Designing an antibody Fv against the immunity protein Imm1

A tryptophan on one strand of the bacterial immunity protein Imm1 offers its broad ring to the antibody's light chain, within a site that mixes aromatic and acidic residues. The structures and outcomes described here all come from computation, and none from measurement.

Target sequence: MDRYQEIWVEGPNDQSLCALINGEVGWLMYLRHKGDTGFSSRNPDYVGAADAEIDYMLNNGQQDWYPASWALPLTLVNQALDYFRSTGTVPPFITWHDDSGD

Starting design: VH: QVQLQESGPGLVKPSETLSLTCTVSGYSISGGYYWGWIRQPPGKGLEWIGSILSNGSTNYNPSLKTRVTISVDTSKNQFSLKLSSVTAADTAVYYCARRPFKPISRDGPSLLAFDIWGQGTMVTVSS VL: QSALTQPPSASGSPGQSVTISCTGTSSDVGSGSFVSWYQQHPGKAPKLMIYEDSFRPSGVPDRFSGSKSGNTASLTVSGLQAEDEADYYCSSILSGNRTVFGGGTKLTVL

Residues are numbered sequentially along each chain, not by an antibody scheme. The tryptophan is target W65. Antibody residues are marked heavy-chain or light-chain, and all others belong to the target. Each candidate is built from and compared with the reference, the best design so far.

1. Problem: What happens when heavy-chain S28->T, Y33->H and S105->T are combined with light-chain S95->P? Solution: Predicted affinity falls sharply, and the starting design remains the reference. There, heavy-chain S28 makes a backbone hydrogen bond with target G101 and light-chain S95 rests against W65, while the other two positions only graze the target. The candidate cannot be placed reliably on Imm1. Proline may distort its loop, but no single edit can be blamed.

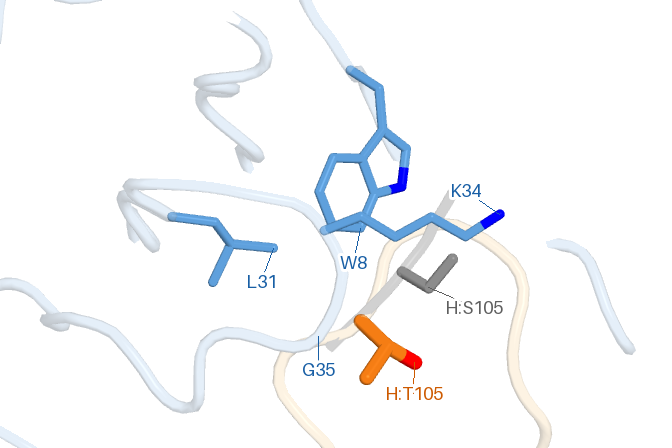
Heavy-chain S105->T near target W8, L31, K34 and G35, with the old side chain gray, the new one orange and target residues blue. The close-ups each come from a single predicted structure, whose polar contacts are dashed; some don't hold up in repeat predictions, and the text doesn't count them.

2. Problem: How does heavy-chain G31->R, in CDR-H1, affect the complex? Solution: This candidate is predicted to bind far more weakly and is dropped. The glycine lightly brushes target D99, S100 and G101. Arginine might seem a natural partner for that aspartate, yet no dependable binding arrangement emerges. The loop may need glycine's small size or backbone freedom.

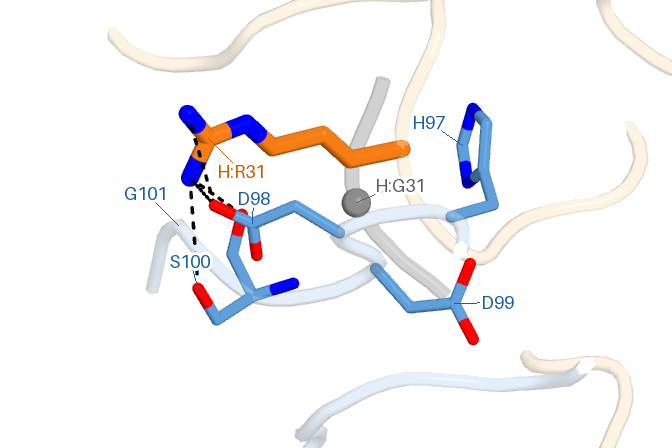
Heavy-chain G31->R beside the target stretch from H97 to G101.

3. Problem: What does heavy-chain N55->D do in CDR-H2? Solution: Predicted affinity is essentially unchanged, so the reference stands. Asparagine skims target P67 and W70, whereas aspartate forms a hydrogen bond with W70. The new bond may only repay the cost of drawing a charged group away from water.

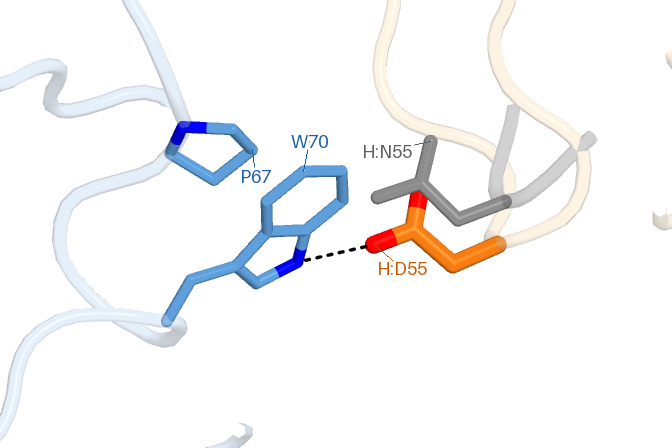
Heavy-chain N55->D with target P67 and W70.

4. Problem: What follows from light-chain F34->N, in CDR-L1? Solution: The candidate is predicted to bind about as tightly as the reference and is not kept. Phenylalanine lies against target N60 and Q62, while the smaller asparagine scarcely reaches Q62. Neighboring light-chain S33 now settles against N60, which may offset the loss of the ring.

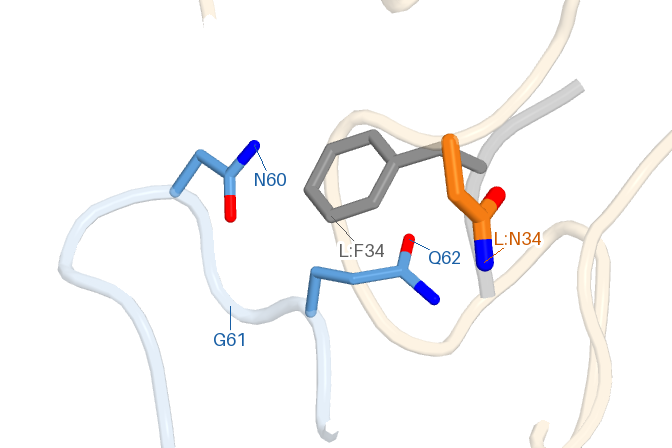
Light-chain F34->N with target N60, G61 and Q62.

5. Problem: How do heavy-chain S28->D, S105->R, D107->Y and L112->G fare together? Solution: They are predicted to destabilize the complex greatly and are discarded. In the reference, heavy-chain S28 bonds to the backbone of target G101, heavy-chain D107 forms a salt bridge with K34, and heavy-chain L112 leans on Q62. The edits remove that charge pair and the leucine side chain, but the candidate's placement is too uncertain to show which change matters.

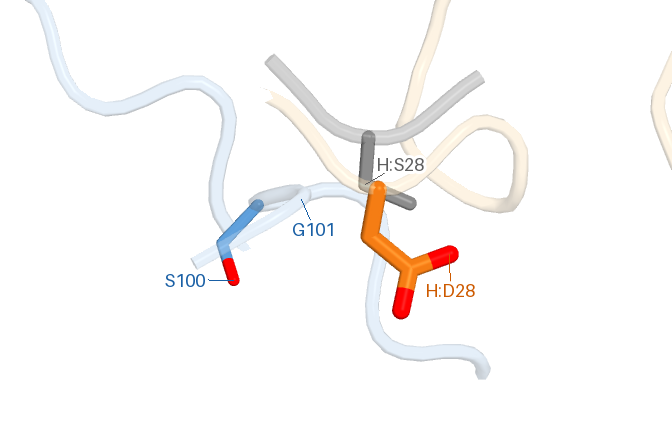
Heavy-chain S28->D with target S100 and G101.

6. Problem: What comes of heavy-chain G31->Q, G32->N and I104->S with light-chain G32->H? Solution: Predicted affinity falls steeply, and the reference is retained. Beforehand, heavy-chain G32 and I104 pair backbone to backbone with target D99 and G35, respectively. Afterward, the model offers no trustworthy complex. Losing heavy-chain G31 is a plausible contributor, given candidate 2, although the other edits cannot be excluded.

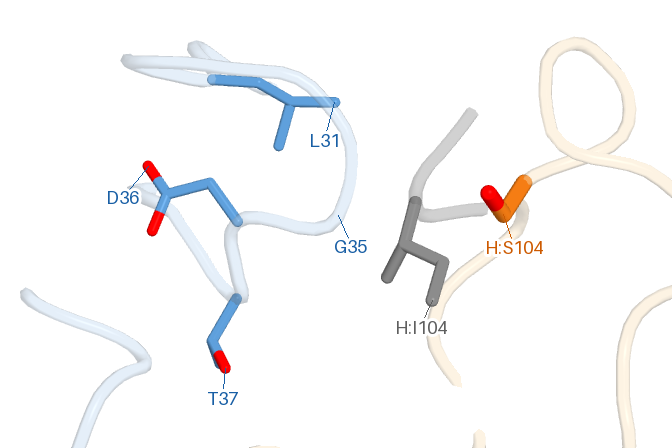
Heavy-chain I104->S with target L31, G35, D36 and T37.

7. Problem: What is the effect of heavy-chain S28->T, Y33->W and S105->T plus light-chain S95->N? Solution: The candidate is predicted to bind much more weakly and is set aside. Its position on the target is unresolved, so the fate of the original contacts with G101 and W65 is unknown. It shares both threonine edits with candidate 1, which makes them suspects, but both candidates also replace heavy-chain Y33 and light-chain S95.

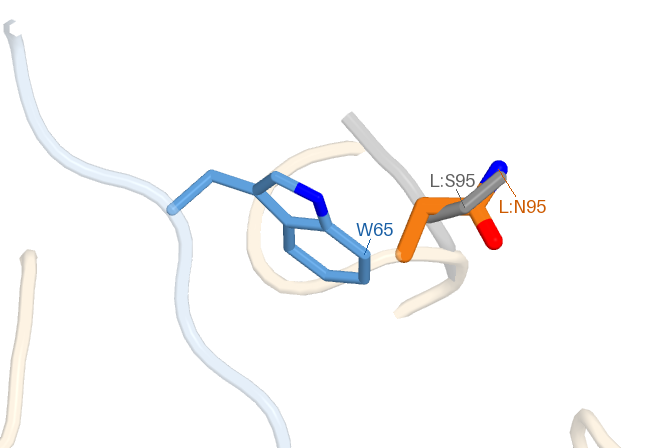
Light-chain S95->N near target W65, with the variant laid onto the earlier design's pose.

8. Problem: How does the design respond to heavy-chain N55->E? Solution: Predicted affinity rises greatly, and this candidate becomes the reference. Where asparagine only brushes target P67 and W70, glutamate lies against R42 and H97 and forms a salt bridge with R42. Aspartate carries the same charge without benefit in candidate 3, so reach is the likely explanation. Glutamate's extra methylene appears to bring the carboxylate within range of the arginine.

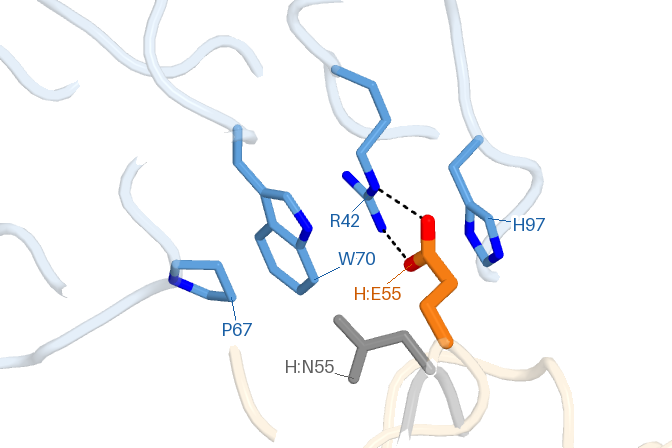
Heavy-chain N55->E with target R42, P67, W70 and H97.

9. Problem: What does heavy-chain S110->Y do in CDR-H3? Solution: Predicted affinity holds level, and the reference keeps its serine. That small side chain makes only glancing contact with target L58 and Q62. Tyrosine rests on L58 and hydrogen bonds to E6, but these added contacts bring no clear net gain.

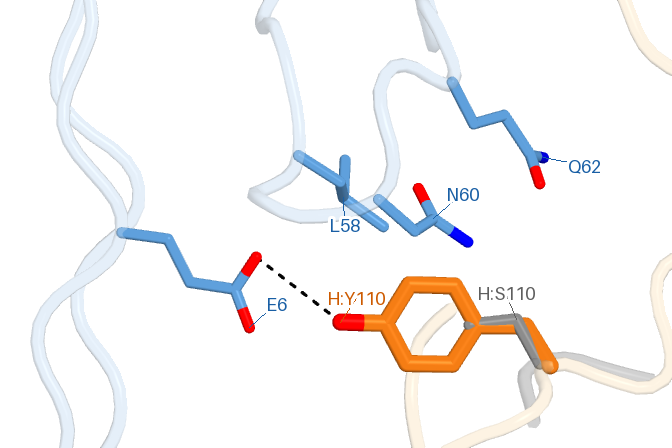
Heavy-chain S110->Y with target E6, L58, N60 and Q62.

10. Problem: What results from heavy-chain G31->S? Solution: The edit is predicted to destabilize the complex, so glycine stays. Both residues graze target D99, S100 and G101, and the contacts do not explain the difference. Since small serine and large arginine both do harm, the loop may adopt a shape that glycine accommodates best.

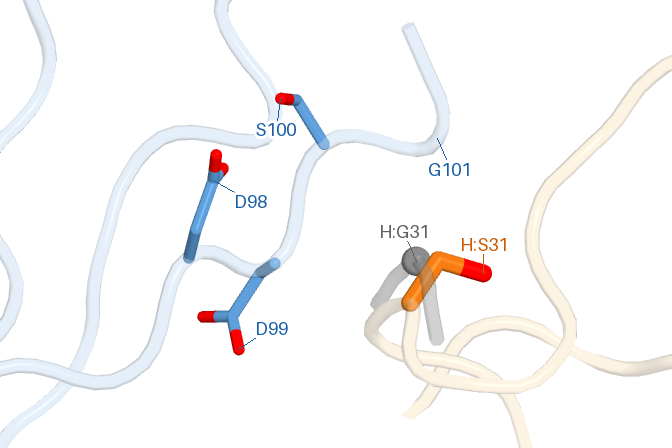
Heavy-chain G31->S with target D98, D99, S100 and G101.

11. Problem: What happens when heavy-chain S30->N, G32->A, S110->Y and L112->N arrive together? Solution: The candidate is predicted to bind more tightly, and all four edits enter the reference. Heavy-chain Y110 now lies across target L58, Q62 and D64, with a hydrogen bond to D64. Heavy-chain N112 touches Q62 more lightly than leucine does, and heavy-chain N30 remains peripheral. Heavy-chain A32 keeps the backbone bond to D99 and nestles against it, while heavy-chain F101 loses its contact there. Tyrosine alone is neutral in candidate 9, so the gain seems to require at least one of its companions.

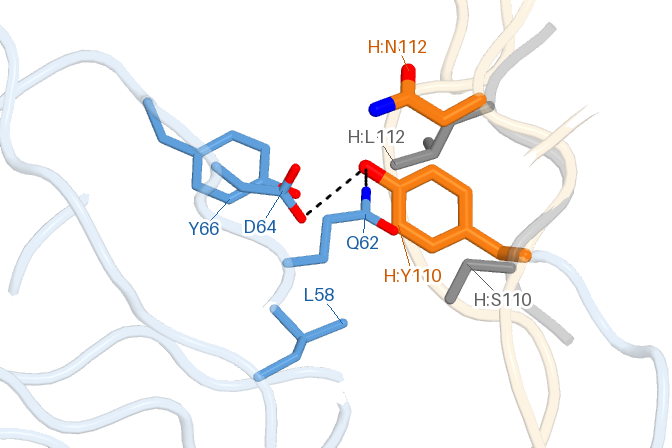
Heavy-chain S110->Y and L112->N with target L58, Q62, D64 and Y66.

12. Problem: How does heavy-chain Y34->R, in CDR-H1, fare? Solution: It is predicted to stabilize the complex and is carried forward. Tyrosine and arginine both hydrogen bond to the backbone of target W65, and the visible gain is a bond from heavy-chain N112 to D64. Arginine's positive charge may also suit the neighborhood of acidic D64, although the two form no salt bridge in this model.

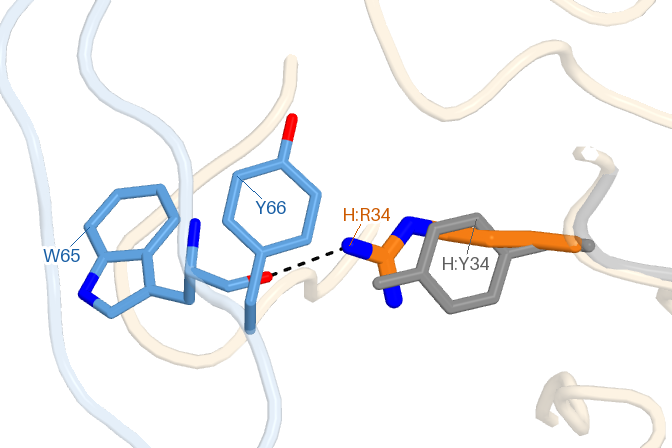
Heavy-chain Y34->R with target W65 and Y66.

13. Problem: What follows from heavy-chain S54->R, in CDR-H2? Solution: Predicted affinity falls a long way, and serine is retained. Either residue only skims target H97, so the local contacts give no explanation. Elsewhere, heavy-chain Y27 loses its hydrogen bond to G101, and heavy-chain A32 shifts its packing from D99 to T37. The bulky arginine may disturb the adjacent CDR-H1 loop.

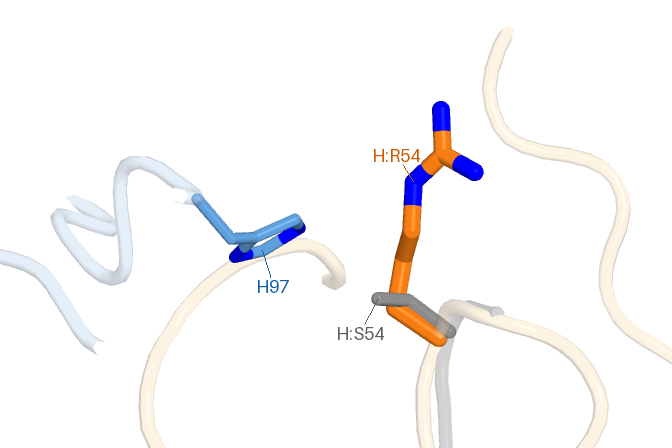
Heavy-chain S54->R with target H97.

14. Problem: What is the effect of light-chain L94->A, in CDR-L3? Solution: The complex is predicted to be about as stable as before, and the reference stands. Neither side chain does more than brush target W65. Light-chain S95 loses its packing on W65 and light-chain N97 its bond to that residue's backbone. In apparent compensation, light-chain I93 meets W65 and heavy-chain Y110 bonds to Q62.

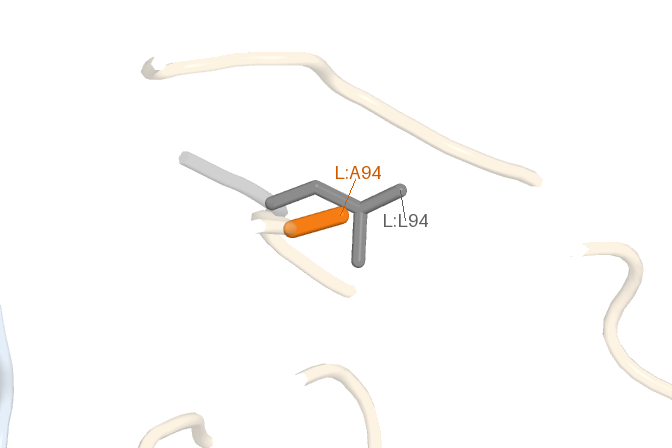
Light-chain L94->A, with no target residue close enough to be drawn.

15. Problem: What comes of heavy-chain Y27->Q and N112->F with light-chain E52->S and G96->F? Solution: Predicted affinity stays about the same, and none of the edits is adopted. The first three positions give up hydrogen bonds to target G101, D64 and N60, respectively, and heavy-chain Y110 also leaves D64. In exchange, light-chain F96 lies against W65, and heavy-chain R34 and R99 form salt bridges with D64. Gains and losses may cancel, so no individual edit is shown to be neutral.

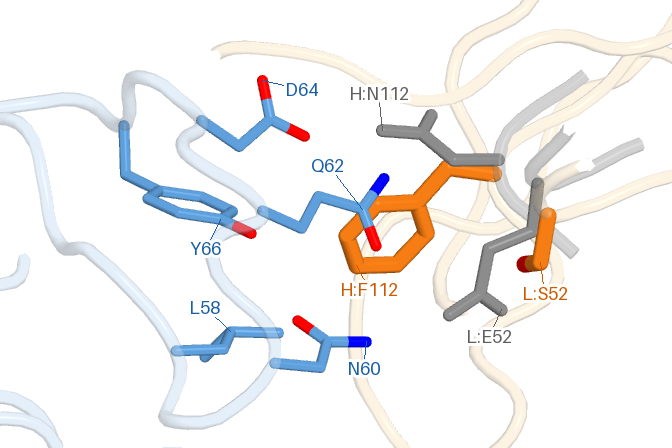
Heavy-chain N112->F and light-chain E52->S with target L58, N60, Q62, D64 and Y66.

16. Problem: How does light-chain S95->Q affect the complex? Solution: The candidate is predicted to bind about as tightly as the reference, which is kept. Glutamine rests on target W65 just as serine does, suggesting room for a longer polar side chain. The salt bridge between heavy-chain R106 and target E10 disappears without an evident net cost.

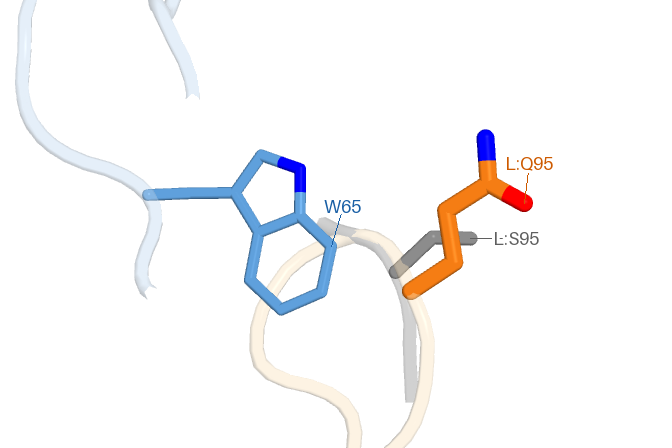
Light-chain S95->Q with target W65.

17. Problem: What results from heavy-chain R34->M? Solution: This candidate is predicted to bind more weakly, so arginine stays. Methionine is long but uncharged, and its side chain cannot donate a hydrogen bond. It loses the link to the W65 backbone and finds no lasting contact. Other contacts shift in both directions, with heavy-chain D107 gaining a salt bridge to target K34 and light-chain E52 losing its bond to N60. Together with candidate 12, this suggests that the position prefers a positively charged hydrogen bond donor.

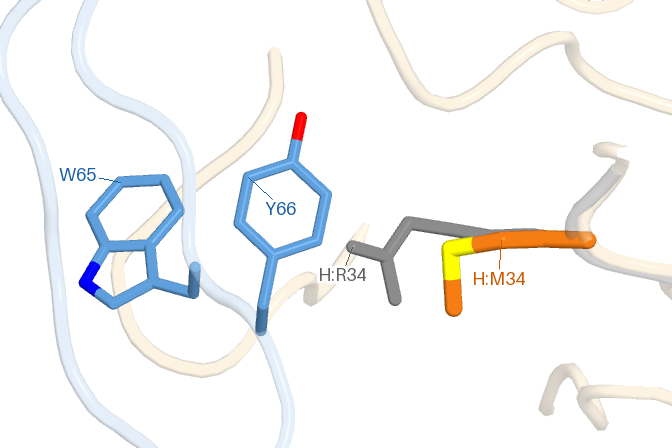
Heavy-chain R34->M with target W65 and Y66.

The best design overall is candidate 12, which is predicted to bind far more tightly than the start. It carries heavy-chain S30->N, G32->A, Y34->R, N55->E, S110->Y and L112->N, with the light chain unchanged.

Final design: VH: QVQLQESGPGLVKPSETLSLTCTVSGYSINGAYRWGWIRQPPGKGLEWIGSILSEGSTNYNPSLKTRVTISVDTSKNQFSLKLSSVTAADTAVYYCARRPFKPISRDGPYLNAFDIWGQGTMVTVSS VL: QSALTQPPSASGSPGQSVTISCTGTSSDVGSGSFVSWYQQHPGKAPKLMIYEDSFRPSGVPDRFSGSKSGNTASLTVSGLQAEDEADYYCSSILSGNRTVFGGGTKLTVL

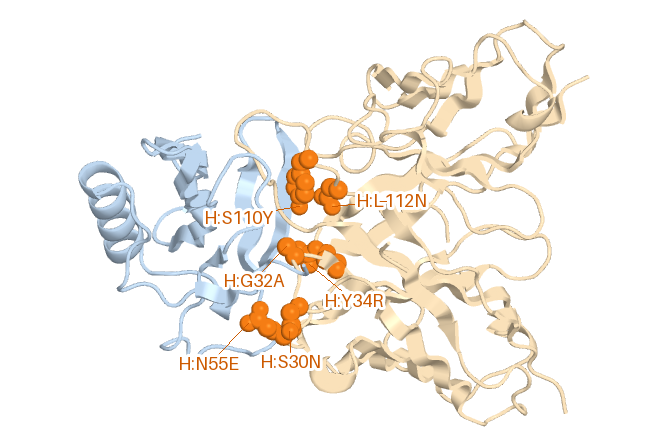
The whole final complex, with the target pale blue, the binder pale orange and the side chains that differ from the start as orange spheres.

The predictions favor a binder with long, charged side chains in specific places: glutamate at heavy-chain 55 to reach target R42, and arginine at heavy-chain 34 to bond with the W65 backbone. Each is supported by a single edit. Heavy-chain A32 against D99 and the polar heavy-chain Y110 and N112 around Q62 and D64 are favored only as part of a group.

The modelled interface also rests on positions that no candidate alters. Aromatic heavy-chain F101 sits among target W27, Y66 and W70, positively charged heavy-chain K102 pairs with D99, and heavy-chain P103 meets hydrophobic M29 and L58. Backbone bonds from CDR-H1 and CDR-H3 hold the target loops at D99, G101 and G35. The light chain covers N60, Q62 and W65, and tolerates the single edits tried at its positions 34, 94 and 95.

The predictions argue against replacing heavy-chain G31, placing arginine at heavy-chain 54, or putting nonpolar methionine at heavy-chain 34. Every combination that alters heavy-chain S28 and S105 also fares badly, though the cause is unresolved. An added hydrogen bond does not by itself ensure higher predicted affinity, and the largest gain comes where both charge and side-chain length match the target.